# Editing a nanobody against ParE

The target was the plasmid stabilization protein ParE from Pseudomonadaceae.

Target sequence: MLTIALTDKAQSDLEGIHEYYATICGSVVANRIVIDVLGELESLRTFSGLGRRSEFPGVRELVLGRYPYAAPYRVKGDQVQVLRVLHHSMDR

Starting nanobody, numbered sequentially along the chain: DVQLQASGGGSVQAGGSLRLSCVASQNISKFFVMGWYRQVPGSQRERVALIFKDITSYAGSVEGRFTISRDNAKNSIYLQMNNLKPEDSAVYYCRALGKSTYWGQGTQVTVSS

Backbone model:
Amino acid sequence: MLTIALTDKAQSDLEGIHEYYATICGSVVANRIVIDVLGELESLRTFSGLGRRSEFPGVRELVLGRYPYAAPYRVKGDQVQVLRVLHHSMDR
Amino acid sequence: DVQLQASGGGSVQAGGSLRLSCVASQNISKFFVMGWYRQVPGSQRERVALIFKDITSYAGSVEGRFTISRDNAKNSIYLQMNNLKPEDSAVYYCRALGKSTYWGQGTQVTVSS
């Protein structure tokens, strides 16, 4: 089983998602959304090939099922490095 | 490098309580999320509880019985486990996620009927 790592940019993306939903739906909803997103990313520990190939060598992209985000990631050693968490309209 | 030290496991009768502690060697405010996982032999580690900012999240099997908390001054997270059941018996691990994943060593919880 691999381990998950979040780059500084991925952490910033998740903080931005949190701020966005906290503004429109309140902090309780925003916290739940971020926890749900993290839960979907955790599936990559077991199924690191789950994402589709991206246009960048060595990078795959997990399309999240519950929220309109995609997460480019790469496997490096025993880690799945989540590079970004981007809204679908920004990542196509 | 970050070290996590989990403690507080032991043997208890069904209905009893235990409190697990996890102390980090660095300031825990720098981690994006921390949590507790558990594992029985022959199975994958399963998530028990997560803490992110001021919100907690629990596996359905423990919701209402377990409480995760954080004390930044002591660089620690805790898992208060009430109304324990035999199916809660497992090795419990704390975890911190940021630029890398860090795991504590396990602490055994054994609940007898």
């Amino acid at each position: 089983m691999l381990t998950i790592a979040l780059t500084d940019k991925a952490q910033s993306d998740l903080e931005g998602i949190h701020e966005y939903y906290a503004t429109i739906c309140g902090s309780v909803v925003a916290n739940r959304i971020v926890i749900d997103v993290l839960g979907e990313l955790e599936s990559l520990r077991t199924f690191s090939g789950l994402g589709r190939r991206s246009e960048f060598p060595g990078v795959r992209e997990l399309v999240l099922g519950r929220y309109p985000y995609a997460a480019p990631y790469r496997v490096k050693g025993d880690q799945v490095q989540v590079l970004r968490v981007l809204h679908h309209s920004m990542d196509r | 490098d970050v070290q996590l030290q989990a403690s507080g496991g032991g043997s208890v009768q069904a209905g009893g309580s235990l409190r697990l502690s996890c102390v980090a060697s660095q300031n825990i405010s720098k981690f994006f999320v921390m949590g507790w996982y558990r594992q029985v032999p022959g199975s994958q580690r399963e998530r028990v509880a997560l803490i992110f900012k001021d919100i907690t999240s629990y596996a359905g099997s423990v919701e209402g019985r377990f409480t995760i908390s954080r004390d930044n001054a002591k660089n620690s997270i805790y898992l208060q486990m009430n109304n324990l059941k035999p199916e809660d018996s497992a090795v419990y691990y704390c975890r911190a996620l940021g630029k890398s994943t860090y795991w504590g060593q396990g602490t055994q919880v054994t609940v007898s009927s």

All structures, and the effect of every edit, were predicted by computer rather than measured.

1. The first mutant carried Lys99Tyr in the binder's CDR3 loop, where the lysine formed a salt bridge with ParE's Asp8. Modeling suggested that the binder lost affinity, so the starting design remained the parent, the best design so far and the base for the next edit. The mutant could not be placed reliably on the target. Tyrosine has no positive charge to offer an aspartate, which may explain the loss.

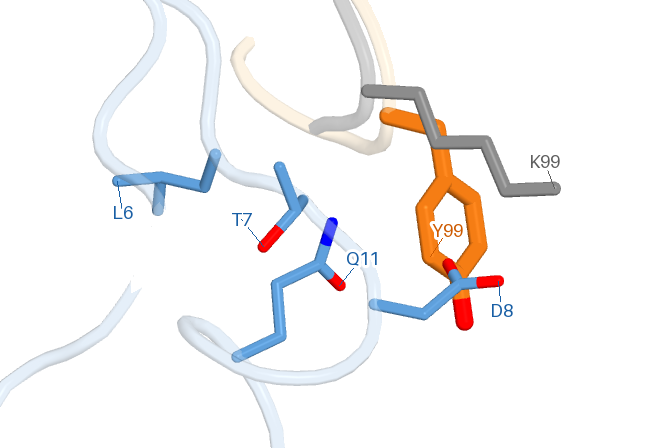
Lys99Tyr overlaid on the parent's pose, with the old side chain in gray, the new one in orange, and ParE's Leu6, Thr7, Asp8 and Gln11 in blue. Each close-up shows one of several predicted models, with close polar atoms joined by dashes; a bond that most other predictions lack is treated as absent in the text.

2. Ser100Val changed the next CDR3 residue, which made a hydrogen bond to the target's Gln79. The binder ended up with weaker predicted binding than the parent. Its new contacts were uncertain, but valine has no hydroxyl and is probably a poor partner for a glutamine amide.

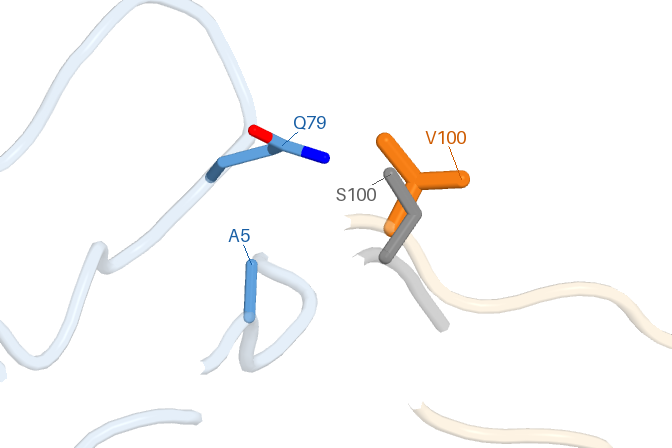
Ser100Val beside ParE's Ala5 and Gln79.

3. Ser57Ala + Ser100Asp replaced a CDR2 serine that lay against ParE's Ile35 and the CDR3 serine bonded to its Gln79. Association with the target was computed to be less favorable than for the parent. No dependable binding geometry emerged. A charge at position 100 may have been unwelcome, though the two edits could not be judged separately.

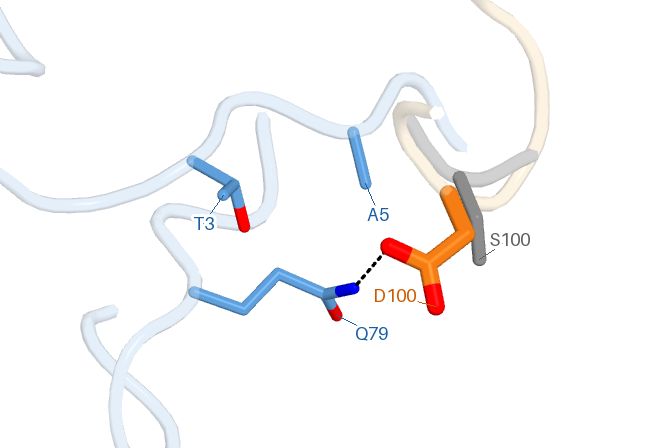
Ser100Asp with the target's Thr3, Ala5 and Gln79.

4. Leu97Ile altered a CDR3 leucine that rested on Ile4 and Leu6, in a strand of the target. The predicted effect was a reduction in binding, and the mutant's placement was unclear. Isoleucine is just as large and hydrophobic but branches closer to the backbone, so side-chain shape seemed to matter here.

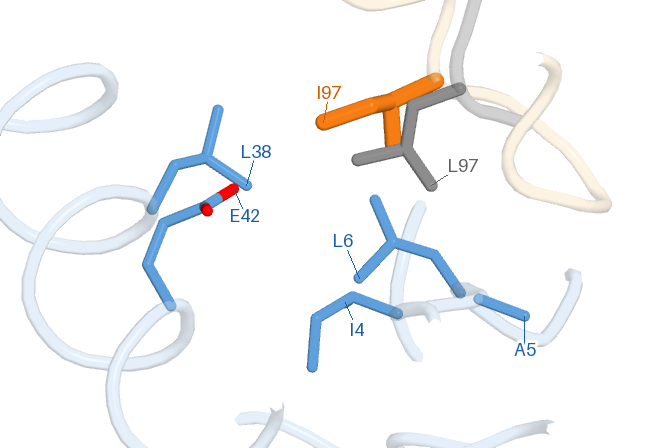
Leu97Ile among ParE's Ile4, Leu6, Leu38 and Glu42.

5. Leu97Ala + Gly98Arg changed that leucine along with the adjacent glycine, whose backbone was hydrogen-bonded to the backbone of ParE's Leu6. Modeling pointed to a loss of affinity and gave no trustworthy arrangement of the two proteins. Alanine may have covered too little of the strand, arginine may have crowded it, or both.

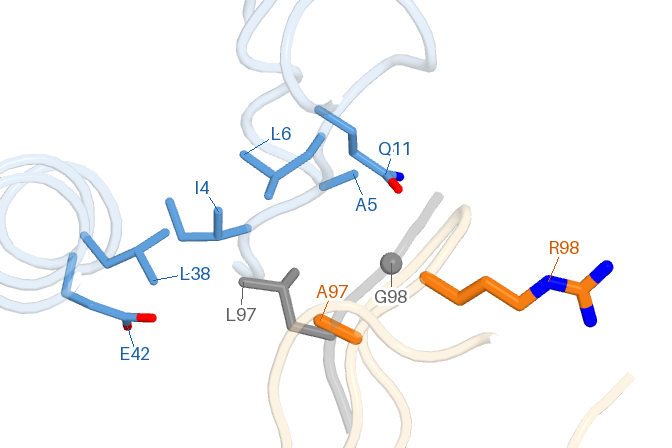
Leu97Ala + Gly98Arg overlaid on the parent's pose, near ParE's Ile4, Leu6, Gln11 and Leu38.

6. Lys53Thr replaced a CDR2 lysine that had no consistent contact with the target. The mutant was predicted to end up binding worse than the parent. Its position on ParE was unresolved, and the contacts do not explain the result.

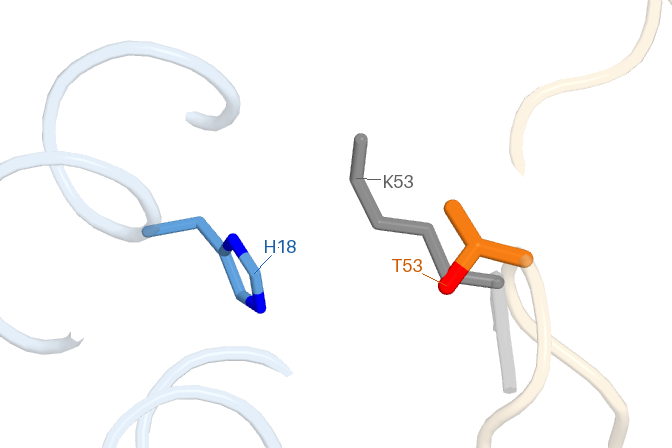
Lys53Thr near the target's His18.

7. Leu97Phe put an aromatic ring where the CDR3 leucine met ParE's Ile4 and Leu6. For this binder, the modeled association was disfavored relative to the parent. Where the ring settled was uncertain, but a broad, rigid side chain plausibly fitted this hydrophobic spot less well than leucine.

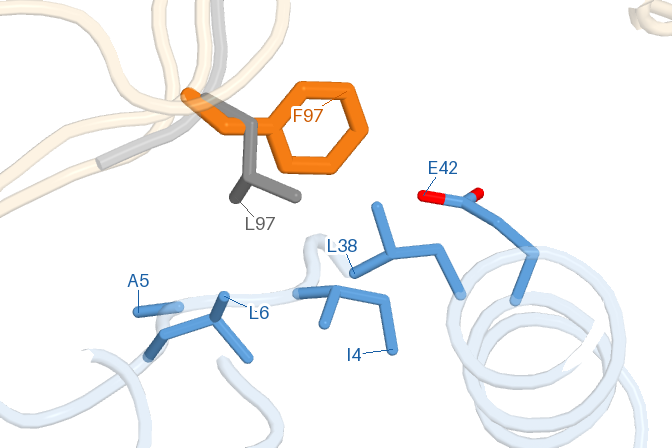
Leu97Phe with ParE's Ile4, Leu6, Leu38 and Glu42.

8. Phe32Tyr added a hydroxyl to a CDR1 ring nestled among the target's Leu6, Gln11, Leu14 and Leu38. The computed effect on binding was a reduction, with no reliable picture of the new contacts. A pocket lined mostly with leucines probably offered the hydroxyl little room and too few hydrogen-bond partners to repay its removal from water.

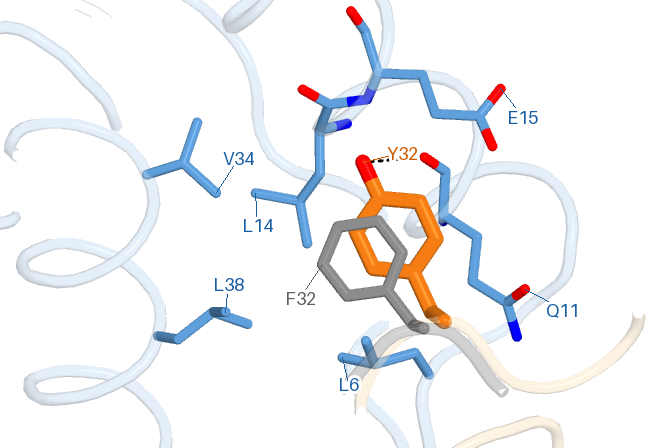
Phe32Tyr among ParE's Leu6, Gln11, Leu14, Glu15, Val34 and Leu38.

9. Arg95Asn replaced the CDR3 arginine that formed a salt bridge with Glu42 on a target helix. Modeling suggested that affinity fell, and it left the complex poorly defined. Asparagine is short and neutral, so the likely cost was the missing charge pair.

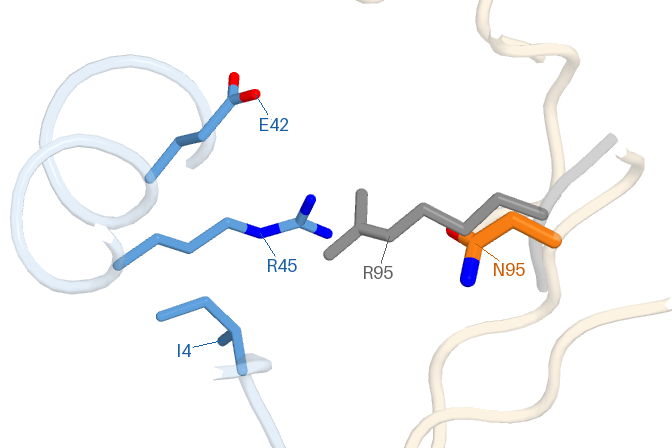
Arg95Asn near the target's Ile4, Glu42 and Arg45.

10. Ile55Thr changed a CDR2 isoleucine that leaned on ParE's Asn31. The binder ended up with better predicted binding, and this mutant became the parent. Thr55 hydrogen-bonded to the target's Asn31 while touching both it and Ile35. The binder's Phe52 also reached that asparagine, while its Leu50 lost contact with ParE's Ile35. The gain probably came from giving a polar amide a polar partner.

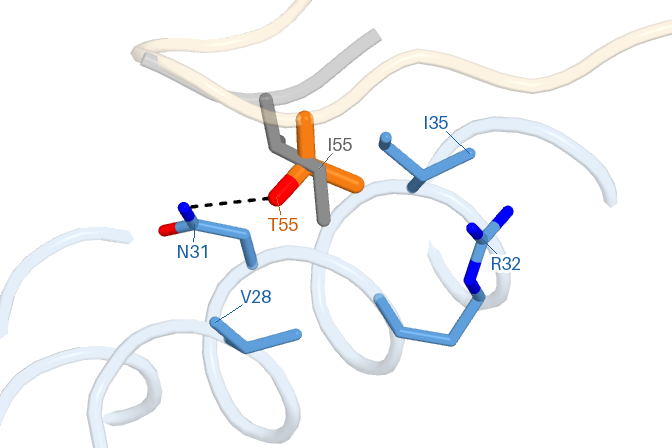
Ile55Thr with ParE's Val28, Asn31, Arg32 and Ile35.

11. Phe52Asn + Lys99Tyr replaced a CDR2 ring that lay across the target's His18, Asn31, Val34 and Ile35, together with the lysine paired with its Asp8. Predicted association was strongly disfavored relative to the new parent, and no credible pose was found. Lys99Tyr alone had cost less, which hinted that losing the ring added to the damage, although that test used a different parent.

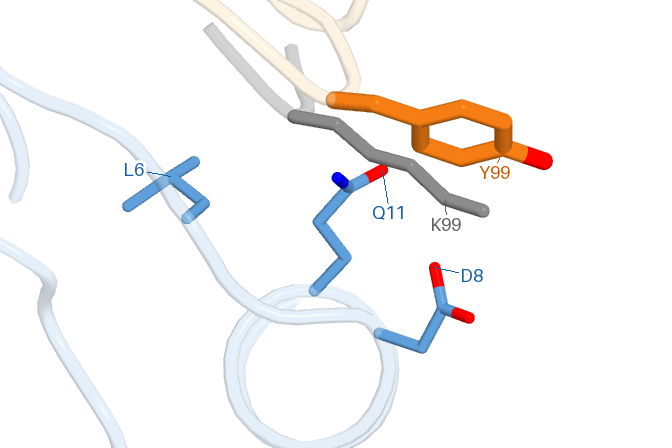
Lys99Tyr overlaid on the parent's pose, beside ParE's Leu6, Asp8 and Gln11.

12. Leu97Phe + Gly98Leu enlarged both the leucine on ParE's Ile4 and Leu6 and the glycine bonded to the backbone of that Leu6. The predicted effect was a reduction in binding. Phe97 kept leucine's partners and added the target's Leu38, but Leu98 only grazed the target's Gln11. The binder's Lys99 took over the backbone bond and also met Gln11, and its Thr55 reached ParE's Arg32. Meanwhile the binder's Phe32 lost touch with the target's Leu6, Val34 and Leu38. The bulkier loop seemed to win its new contacts at the expense of that pocket.

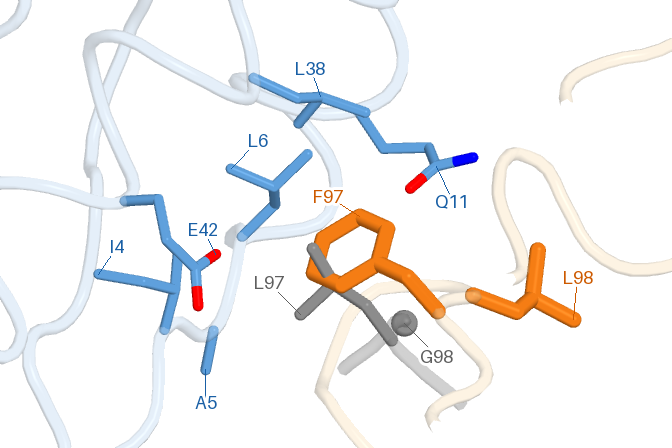
Leu97Phe + Gly98Leu with the target's Ile4, Leu6, Gln11 and Leu38.

13. Phe32Tyr + Lys99Phe changed the CDR1 ring, which in this parent touched ParE's Leu6, Gln11, Leu14, Glu15, Val34 and Leu38, and the lysine bridged to its Asp8. Modeling suggested a large loss of affinity and could not settle where the binder sat. A buried hydroxyl and a broken salt bridge may both have contributed, in line with the earlier single edits at these positions.

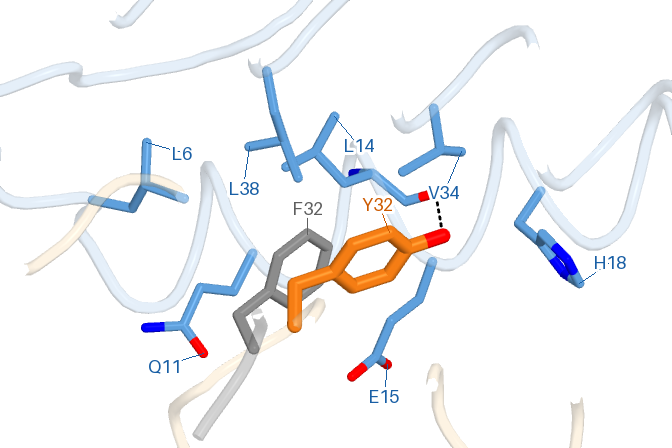
Phe32Tyr surrounded by ParE's Leu6, Gln11, Leu14, Glu15, Val34 and Leu38.

14. Leu97Ile returned on the parent carrying Thr55, where the leucine still contacted the target's Ile4 and Leu6. The binder ended up binding worse in the prediction. Ile97 kept only the contact with Leu6, the binder's Thr101 lost its backbone-to-backbone bond with ParE's Ile4, and its Arg95 came close to the target's similarly charged Arg45. Moving one methyl group apparently disturbed how CDR3 lined up with the strand.

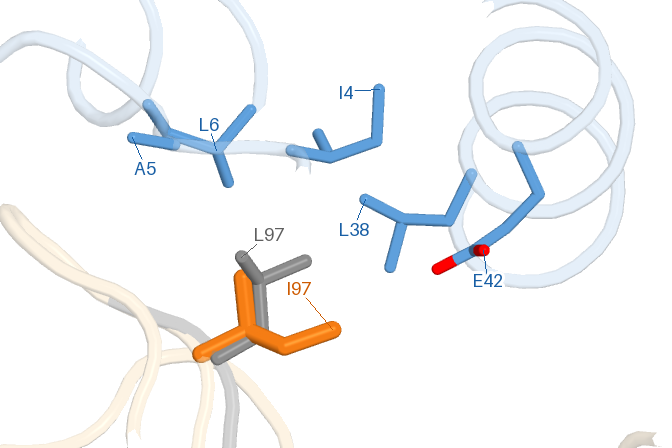
Leu97Ile beside ParE's Ile4, Ala5, Leu6, Leu38 and Glu42.

15. Phe52Pro + Lys99Arg replaced the ring spanning ParE's His18, Asn31, Val34 and Ile35 and the lysine paired with its Asp8. The computed association was far less favorable than the parent's, and the new contacts could not be trusted. Arginine keeps the charge, whereas proline removes the aromatic surface and constrains the backbone. That made proline the likelier cause, but neither edit was tested alone.

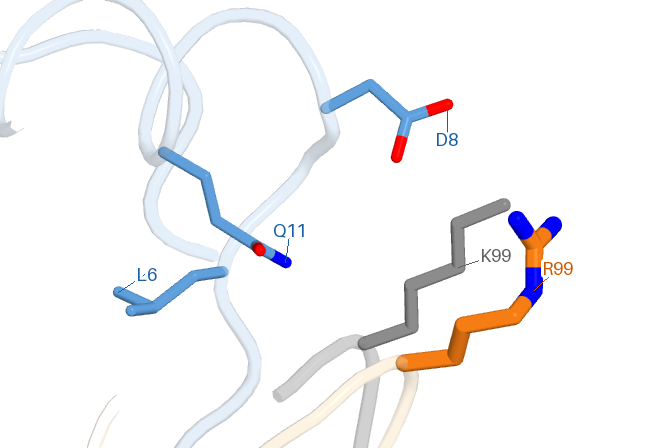
Lys99Arg overlaid on the parent's pose, with the target's Leu6, Asp8 and Gln11.

16. Gly98Phe put a ring on the CDR3 residue whose backbone bonded to ParE's Leu6. The predicted effect was a large reduction in binding, with no well-defined complex. Glycine allows a close approach and backbone angles that other residues find difficult, and the loop may have relied on either property.

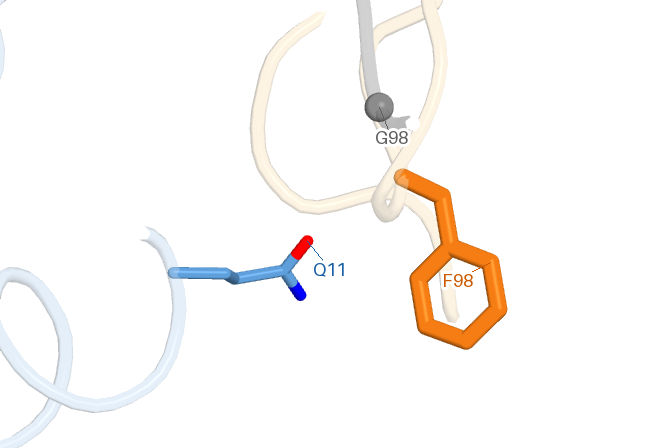
Gly98Phe near ParE's Gln11.

17. Gly98Asn gave the same glycine, the backbone partner of the target's Leu6, a modest polar side chain. Modeling suggested that the binder lost affinity. Asn98 merely brushed ParE's Leu6 and Gln11, the backbone bond disappeared, and the binder's Ser100 lost its hydrogen bond to the target's Gln79. Even this side chain seemed enough to ease the loop off the strand.

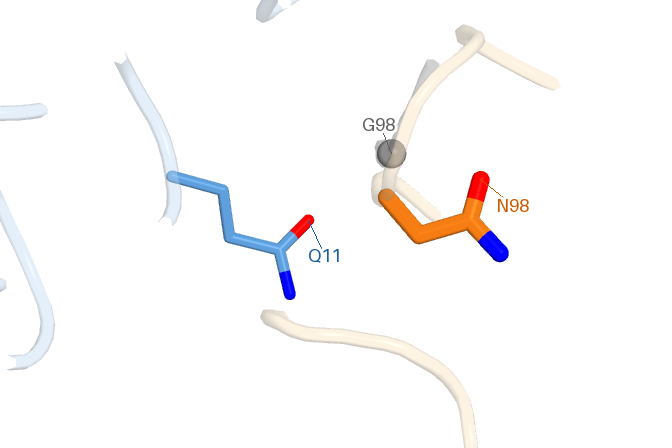
Gly98Asn beside the target's Gln11.

18. Phe52Tyr added a hydroxyl to the CDR2 ring lying on ParE's His18, Asn31, Val34 and Ile35. The mutant ended up with stronger predicted binding and became the parent. Tyr52 kept all those contacts except His18 and gained none, so the contacts do not explain the improvement. This partly polar surface may accommodate a hydroxyl more easily than the pocket around the binder's Phe32.

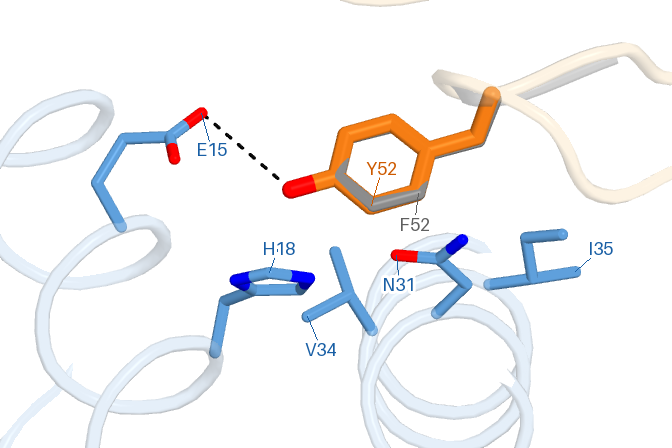
Phe52Tyr with ParE's Glu15, His18, Asn31, Val34 and Ile35.

19. Thr55Ser + Ser57Asp changed two CDR2 residues that touched the target's Ile35, the threonine also being hydrogen-bonded to its Asn31. Predicted association was favored over the parent's, and both edits were kept. Ser55 retained the bond but no longer reached Ile35, while Asp57 stayed against Ile35 and formed a salt bridge with ParE's Arg32. The binder's Leu50 regained its contact with that isoleucine, and its framework Gln44 met the target's Met1. The new charge pair was a plausible source of the gain, though neither edit was isolated.

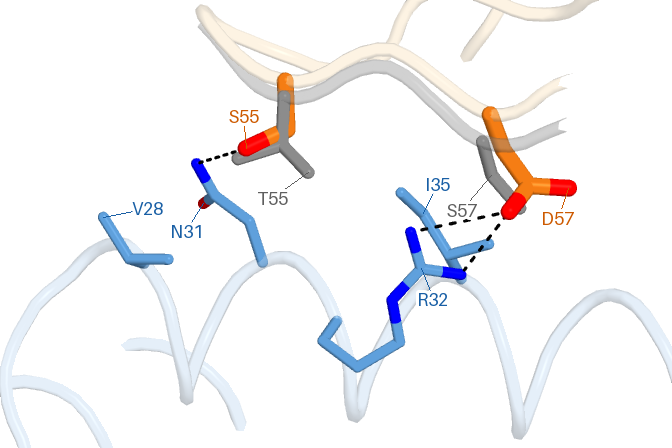
Thr55Ser + Ser57Asp beside ParE's Val28, Asn31, Arg32 and Ile35.

The best design overall carried Phe52Tyr + Ile55Ser + Ser57Asp, all in CDR2, with position 55 having passed through threonine. It was predicted to bind far better than the starting nanobody, although confidence in its modeled interface was only moderate.

Final sequence: DVQLQASGGGSVQAGGSLRLSCVASQNISKFFVMGWYRQVPGSQRERVALIYKDSTDYAGSVEGRFTISRDNAKNSIYLQMNNLKPEDSAVYYCRALGKSTYWGQGTQVTVSS

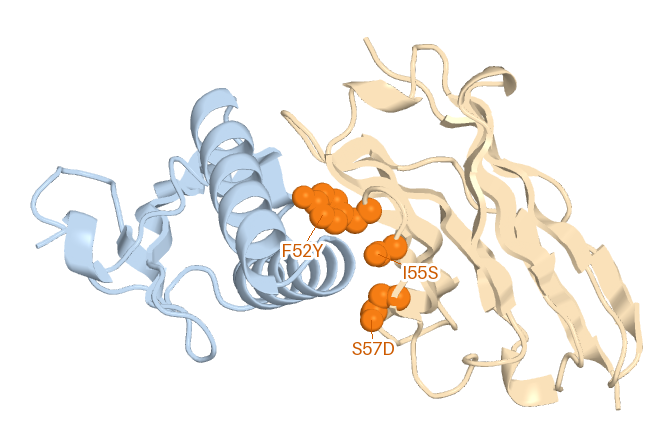
The whole final complex, with ParE in pale blue, the binder in pale orange, and the side chains changed by Phe52Tyr + Ile55Ser + Ser57Asp as orange spheres.

The predictions favored a binder whose CDR3 ran closely along ParE's first strand, with Gly98 and Thr101 making backbone bonds to the target's Leu6 and Ile4. Leucine suited position 97 better than isoleucine or phenylalanine, and every mutant with a side chain at 98 fared worse. Around this stretch, they favored positive charges at binder positions 95 and 99, facing the target's Glu42 and Asp8, and a serine at 100 for its Gln79. In CDR1, the preferred residue for the leucine-rich pocket was Phe32, with no added hydroxyl.

Against the target's helices, the predictions favored an aromatic ring at binder position 52, preferably tyrosine, a small hydroxyl-bearing residue at 55 for ParE's Asn31 and, alongside Ser55, an aspartate at 57 for its Arg32. The binder's Lys53 also looked worth keeping, and in the final model it paired with the target's Glu15 and touched its His18. The changes to avoid, by these predictions, were reshaping positions 97 and 98, removing charges that had partners, making position 32 more polar, and probably giving up the aromatic ring at 52.